Student: The target is the CRISPR-associated protein Cas2 from Kushneria: MPLNAYIVTCTVEPETRRFERIERELDRCVSWTALSSTTWLVATEQSAEQLMRQLRLHAENTEAVYVMGMADPMEGYGPQRINRWLNRHVPHGNVVPLRAVRGRDASLSTH

The starting design is a 75-residue minibinder: SLRARHRRQLREINDNHEMAVANVEFYRDQQLKKYAGASGAKLAEIHAYYERKLREVRAKHARKLAEFAEEVRRS

Predicted complex (target, then binder):
Amino acid sequence: MPLNAYIVTCTVEPETRRFERIERELDRCVSWTALSSTTWLVATEQSAEQLMRQLRLHAENTEAVYVMGMADPMEGYGPQRINRWLNRHVPHGNVVPLRAVRGRDASLSTH
Amino acid sequence: SLRARHRRQLREINDNHEMAVANVEFYRDQQLKKYAGASGAKLAEIHAYYERKLREVRAKHARKLAEFAEEVRRS
């Protein structure tokens, strides 16, 4: 079965045990990476509804959880970690690397 | 072919591990930035927590590699 790629975000505070449980649910997915402290890129065989329900189990009633599909066109500018993840799991995306601190981005060469 | 499938599977296992390490490092760096200038005890606490998380990530990777090696032997 092909994997689905999602942007996942929530309002659960980092450093809480609820947040740790959310991270553990993400670890059950095929792959994920943090876009920010409470926003993730996730690859999974689950539907958006299934993933949202699993994550929602760990959130309080006042905390939001969203699972959103990625669609064409997609454009991005970010670190190599994020761009590699997107290139691997989201076909047809256009991403541009940030300036590397200790090395060059091999996917984009200006030399 | 079976060999091509196994090479692809191994690459995926290692790619997922690299991502897991990067995720831990991302959250560690966020904490170090938030607590810049904190006491040595607080900084040591942050490092100890994320070193434990990295050990867990490495242990999971080792288990995945062992499972993969067994699968290859059975095939």

Tutor: All the structures and binding effects we discuss are computed, not measured.

Student: The first step is E12F. The binder's E12, in helix 1, only grazes the target's R88. Does the substitution strengthen the binder's hold?

Tutor: No, predicted binding gets weaker, and the variant has no reliable placement on the target. Phenylalanine offers neither charge nor hydrogen bonding beside an arginine, which may matter, but so faint an original contact explains little.

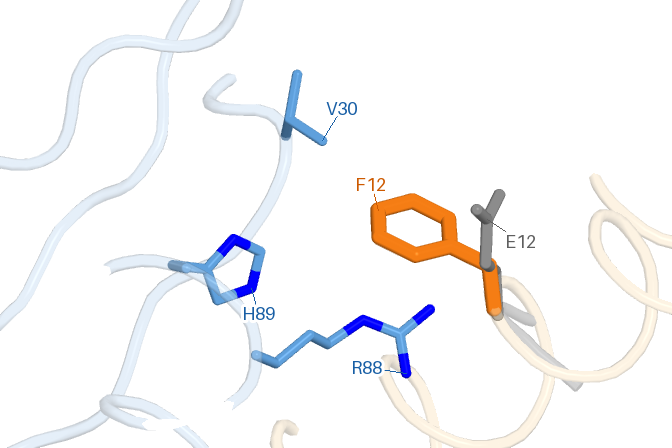
E12F beside target V30, R88 and H89, with the old side chain gray, the new one orange and target residues blue. Only one of the repeated predictions is pictured each time, with dashes for its possible hydrogen bonds; the text follows the consensus of the predictions, so the two can differ.

Student: Next is A22I/K60M. The binder's A22, in helix 1, brushes target R81, and its K60, in helix 2, hydrogen-bonds to the backbone of target D27. Does this make a weaker binder?

Tutor: Yes, far weaker in the prediction, with no dependable binding arrangement. Methionine cannot donate lysine's hydrogen bond, and isoleucine, branched close to the backbone, may fit awkwardly. Either could be responsible.

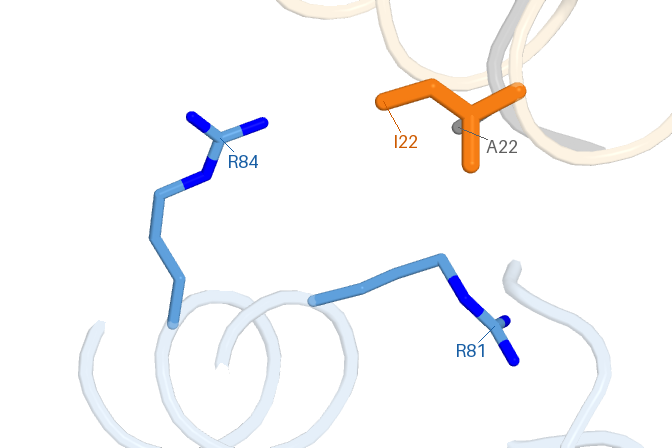
A22I near target R81 and R84.

Student: The binder's Y27, in helix 1, rests against target F19, W32, A34 and S37, and hydrogen-bonds to W40 and the S37 backbone. Its K34, on the same helix, forms a salt bridge with target E15. Does Y27Q/K34E weaken or strengthen the association?

Tutor: It is predicted to weaken it greatly, leaving the binder's position uncertain. Glutamine probably cannot replace the broad ring surface, while the new glutamate would face a like charge. Their shares of the loss cannot be separated.

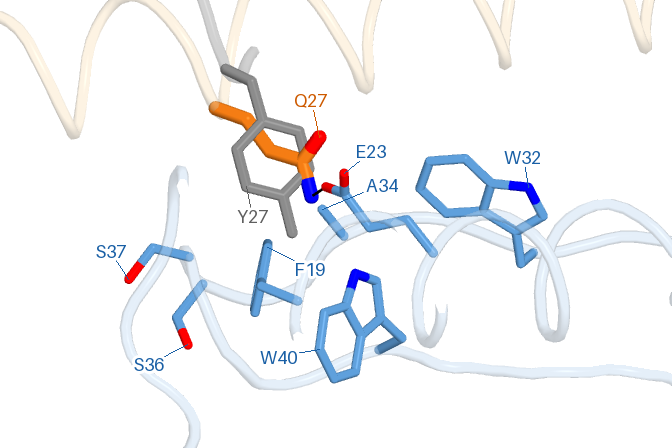
Y27Q among target F19, W32, A34, S37 and W40.

Student: The binder's D15, in helix 1, lies against target R88 and makes a salt bridge with it. Does D15N reduce the hold?

Tutor: Yes, the modelled hold is reduced, and no trustworthy complex emerges. Asparagine has nearly the shape of aspartate but lacks its charge, which suggests that the charge is what counts beside R88.

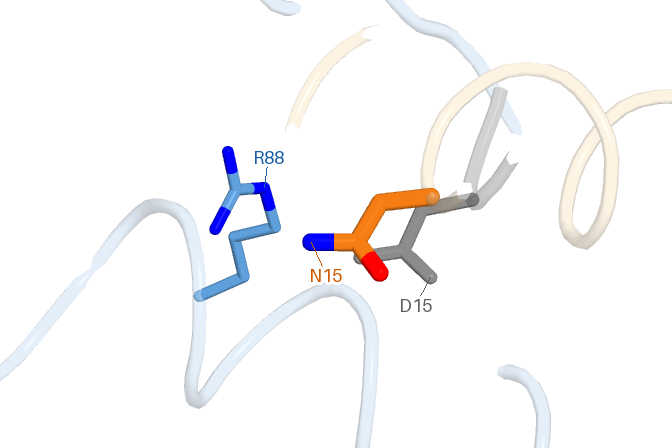
D15N beside target R88.

Student: Now N23S/Q31D, both in helix 1. The binder's N23 sits against target W32 and hydrogen-bonds to T33 and the backbone of W32 and A34. Its Q31 touches and hydrogen-bonds to target E15. Does the pair strengthen binding?

Tutor: No, computed binding gets much weaker, without a convincing placement. An asparagine amide can both donate and accept hydrogen bonds along a strand's edge, and serine is probably too short to copy that. Aspartate may also repel E15.

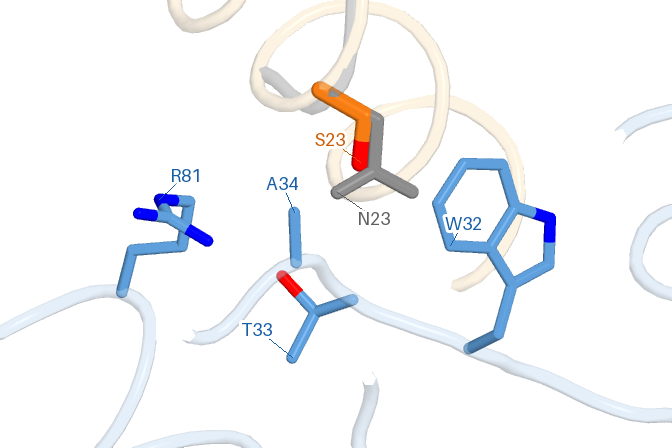
N23S, with the variant laid onto the earlier design's pose, near target W32, T33, A34 and R81.

Student: N23K/F26T changes that same asparagine along with the binder's F26, which lies against target A34 and S36 one helical turn away. Is this a weaker binder?

Tutor: Yes, it is expected to be far weaker, and where it would sit is unclear. Lysine cannot accept a hydrogen bond from the strand, and threonine covers much less surface than phenylalanine. Both losses plausibly contribute.

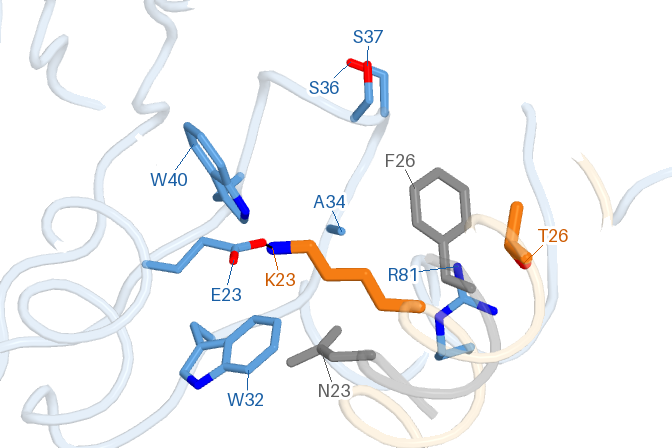
N23K/F26T near target W32, A34, S36 and S37.

Student: N23Q/Y49F keeps an amide where the binder meets the W32 strand. The binder's Y49, in helix 2, hydrogen-bonds to target E20. Does this variant weaken or strengthen the association?

Tutor: It weakens the predicted association severely, again with no settled arrangement. Glutamine's extra carbon may push the amide out of register, and phenylalanine lacks the hydroxyl that reaches E20. Every N23 replacement has come with a second substitution, so the asparagine's importance is likely but unproven.

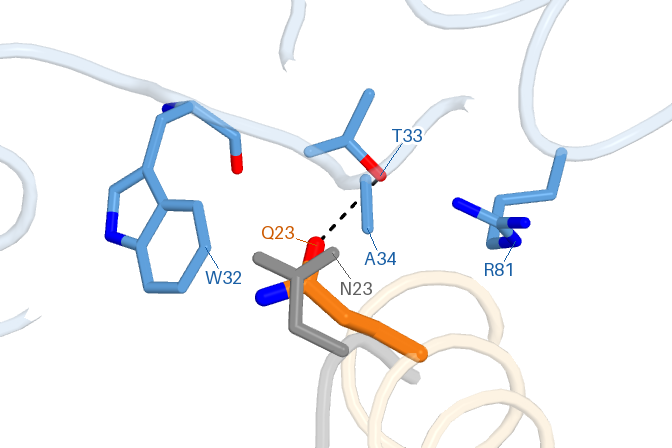
N23Q near target W32, T33, A34 and R81.

Student: The binder's M19, in helix 1, nestles against target T33, R81 and W85, while its Q31 hydrogen-bonds to target E15. Does M19D/Q31R reduce the hold?

Tutor: No, the predicted hold becomes firmer, and this variant becomes the running best. The binder's D19 hydrogen-bonds to target S31 and forms a salt bridge with R88, while its R31 leans on target E15 without the earlier hydrogen bond. Binder F26 also reaches target S37, and binder N23 loses its bond to T33. Both new charges complement their surroundings, which may explain the gain, though neither is tested alone.

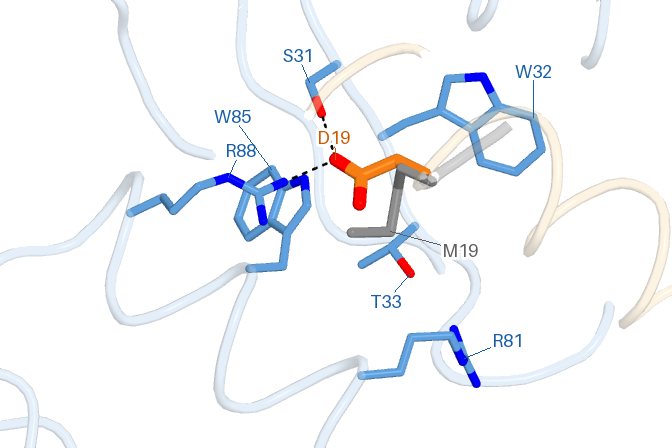
M19D among target S31, T33, R81, W85 and R88.

Student: Y27D/R31V replaces the binder's tyrosine that lies against target F19 and W32 and bonds to W40, plus the arginine resting on target E15. Does it strengthen binding?

Tutor: No, modelled binding falls far below the running best, and the complex is poorly defined. Aspartate would put a small, charged group against aromatic residues, and valine gives up the reach and charge that suit E15. Both variants lacking Y27 fare badly, though each carries another substitution.

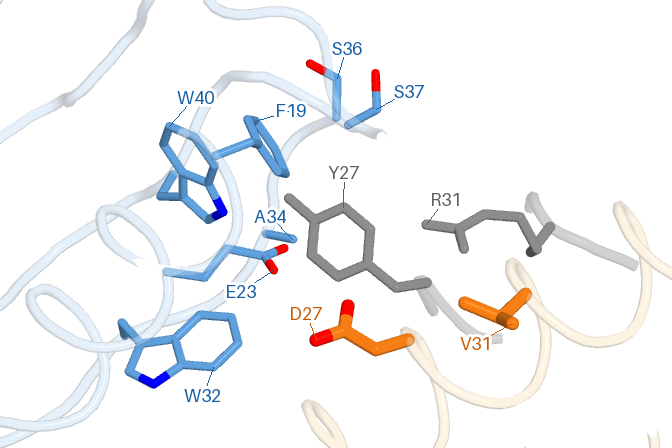
Y27D/R31V, with target F19, E23, W32, S37 and W40 drawn.

Student: A22F comes alone, where the binder's alanine just brushes target R81. Does it make a weaker binder?

Tutor: No, a stronger one by prediction, and it is the new running best. F22 lies against R81, and a flat ring suits arginine's long chain and planar tip, probably filling space that alanine leaves empty. Binder N16 also gains a hydrogen bond to target R88, and binder D19 settles against T33. So the A22I/K60M loss seems to reflect isoleucine's shape or the missing lysine, rather than size alone.

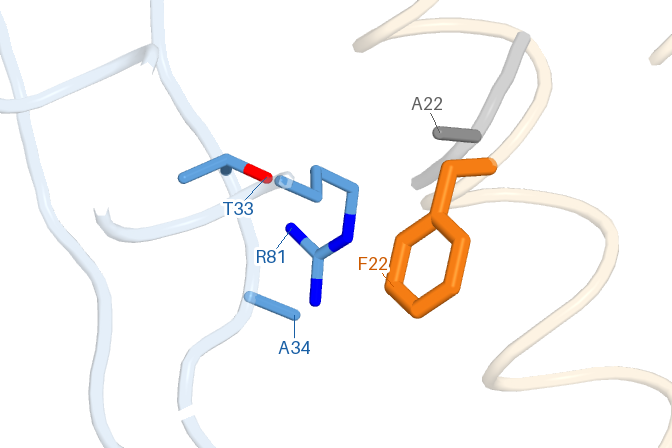
A22F near target T33, A34 and R81.

Student: The binder's K34 forms a salt bridge with target E15. Does K34R weaken or strengthen the association?

Tutor: It does neither, as far as the predictions can tell. Arginine makes the same salt bridge, so either positive side chain appears to serve. The running best keeps its lysine.

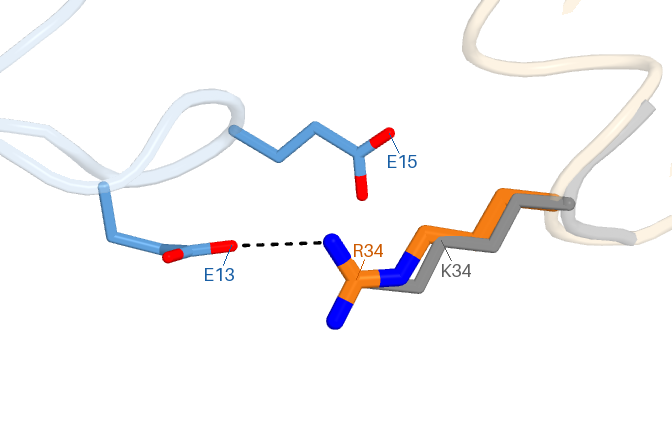
K34R near target E13 and E15.

Student: The binder's K53, in helix 2, makes only glancing contact with target E23. Does K53I reduce the hold?

Tutor: Yes, the computed hold is greatly reduced, with no credible placement. That slight contact does not explain so large a loss. Lysine's charge may matter near acidic E23 and D27 on the target, or isoleucine may disturb the binder's own helices.

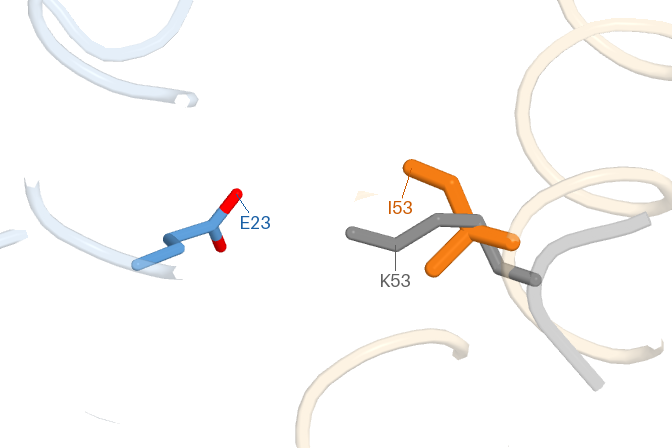
K53I beside target E23.

Student: In helix 1, the binder's N16 hydrogen-bonds to target R88 and the V30 backbone, and its F26 covers target A34, S36 and S37. Does N16A/F26W strengthen binding?

Tutor: No, predicted binding gets much weaker. A16 loses those hydrogen bonds and hardly reaches V30, while W26 touches the same residues as phenylalanine. Binder D19 slips off target T33, and a new salt bridge between binder K53 and target E23 does not compensate. The lost asparagine is the more visible suspect, but tryptophan's bulk could also be costly.

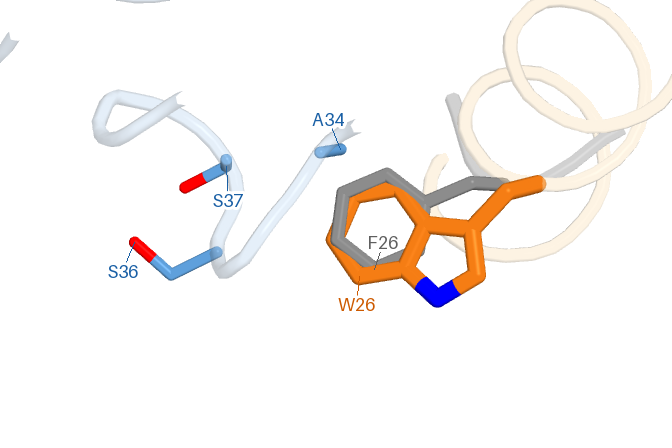
F26W against target A34, S36 and S37.

Student: The binder's E51, in helix 2, has no lasting contact with the target. Does E51R make a weaker binder?

Tutor: No, expected binding is essentially unchanged, and the running best stands. Arginine finds no steady partner either, so the reversed charge is probably too far from the interface to matter.

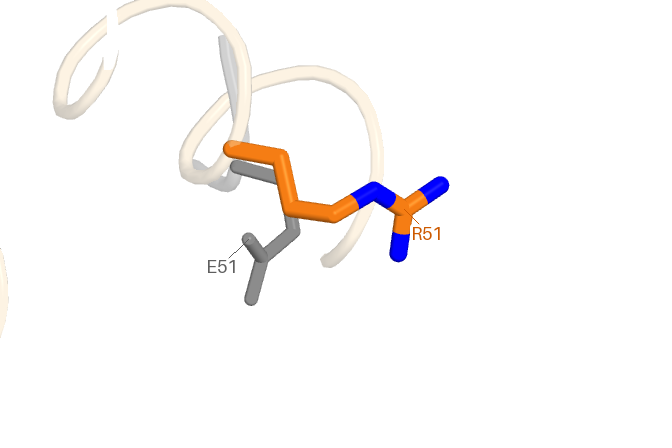
E51R, with no target residue close enough to draw.

Student: The binder's H47, also in helix 2, likewise stays clear of the target. Does H47K weaken or strengthen the association?

Tutor: Neither: the modelled association is about the same, and the substitution is not kept. Lysine also stays out of contact, which presumably explains why it is tolerated.

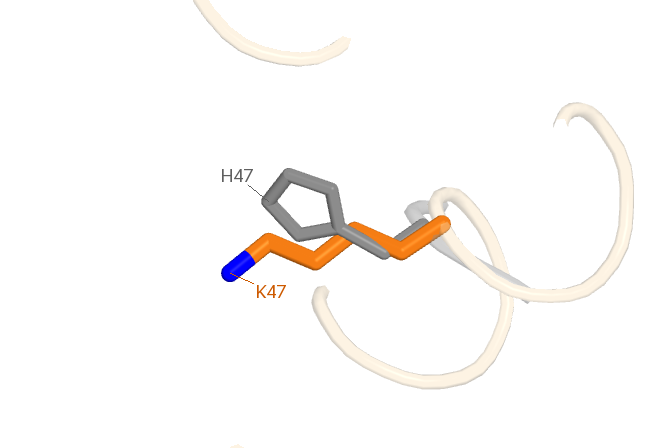
H47K, with no target residue near enough to show.

Student: The binder's E12 now grazes target R88 and H89, and its K34 still pairs with target E15. Does E12Y/K34R reduce the hold?

Tutor: No, the predicted hold becomes firmer, making this the running best. Y12 lies against target V30, R88 and H89 and hydrogen-bonds to H89. R34 keeps the salt bridge and also rests along E15. Binder Y27 gains contact with target E23, while binder N16 loses its bond to R88. Since K34R alone changes little, tyrosine probably supplies most of the gain. Its hydroxyl may explain the contrast with E12F, although that substitution is made in the starting design, so the comparison is imperfect.

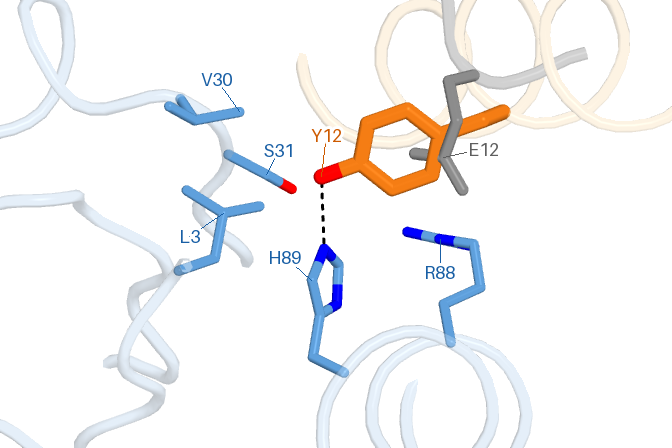
E12Y among target L3, V30, S31, R88 and H89.

Student: Which design is best overall?

Tutor: The one carrying E12Y/M19D/A22F/Q31R/K34R, which is predicted to bind far better than the start, through a confidently modelled interface.

Its sequence is: SLRARHRRQLRYINDNHEDAVFNVEFYRDQRLKRYAGASGAKLAEIHAYYERKLREVRAKHARKLAEFAEEVRRS

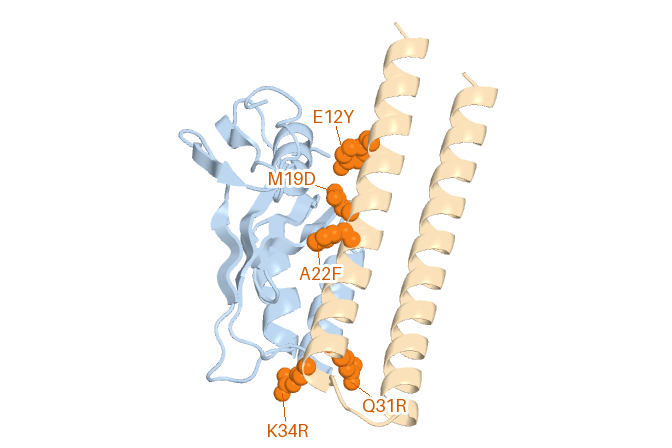
The whole final complex, with the target pale blue, the binder pale orange and side chains that differ from the start as orange spheres.

Student: What does this target want from a binder?

Tutor: The predictions favor an interface carried mainly by helix 1, with charges matched at both ends. Binder D15 and D19 supply negative charge for target R88, with D15 also pairing with R84. Binder R31 and a lysine or arginine at 34 face target E15.

They also favor aromatic rings: binder Y12 against target V30, R88 and H89, F22 on R81, F26 over A34, S36 and S37, and Y27 against F19 and W32, with a hydrogen bond to W40. Short amides suit the target's strand, where binder N16 now bonds to S31 and N23 to the backbone of W32 and A34. From helix 2, binder Y49 offers a hydroxyl to target E20, while the lysines at 53 and 60 engage target D27.

The clearest things to avoid are neutralizing binder D15, putting isoleucine at 53 and using a ring without a hydroxyl at 12. Paired substitutions also argue, less directly, against acids facing target E15, shrinking binder F26 or Y27, and replacing N16 or N23. Binder positions 47 and 51 tolerate the substitutions tried, with no predicted gain.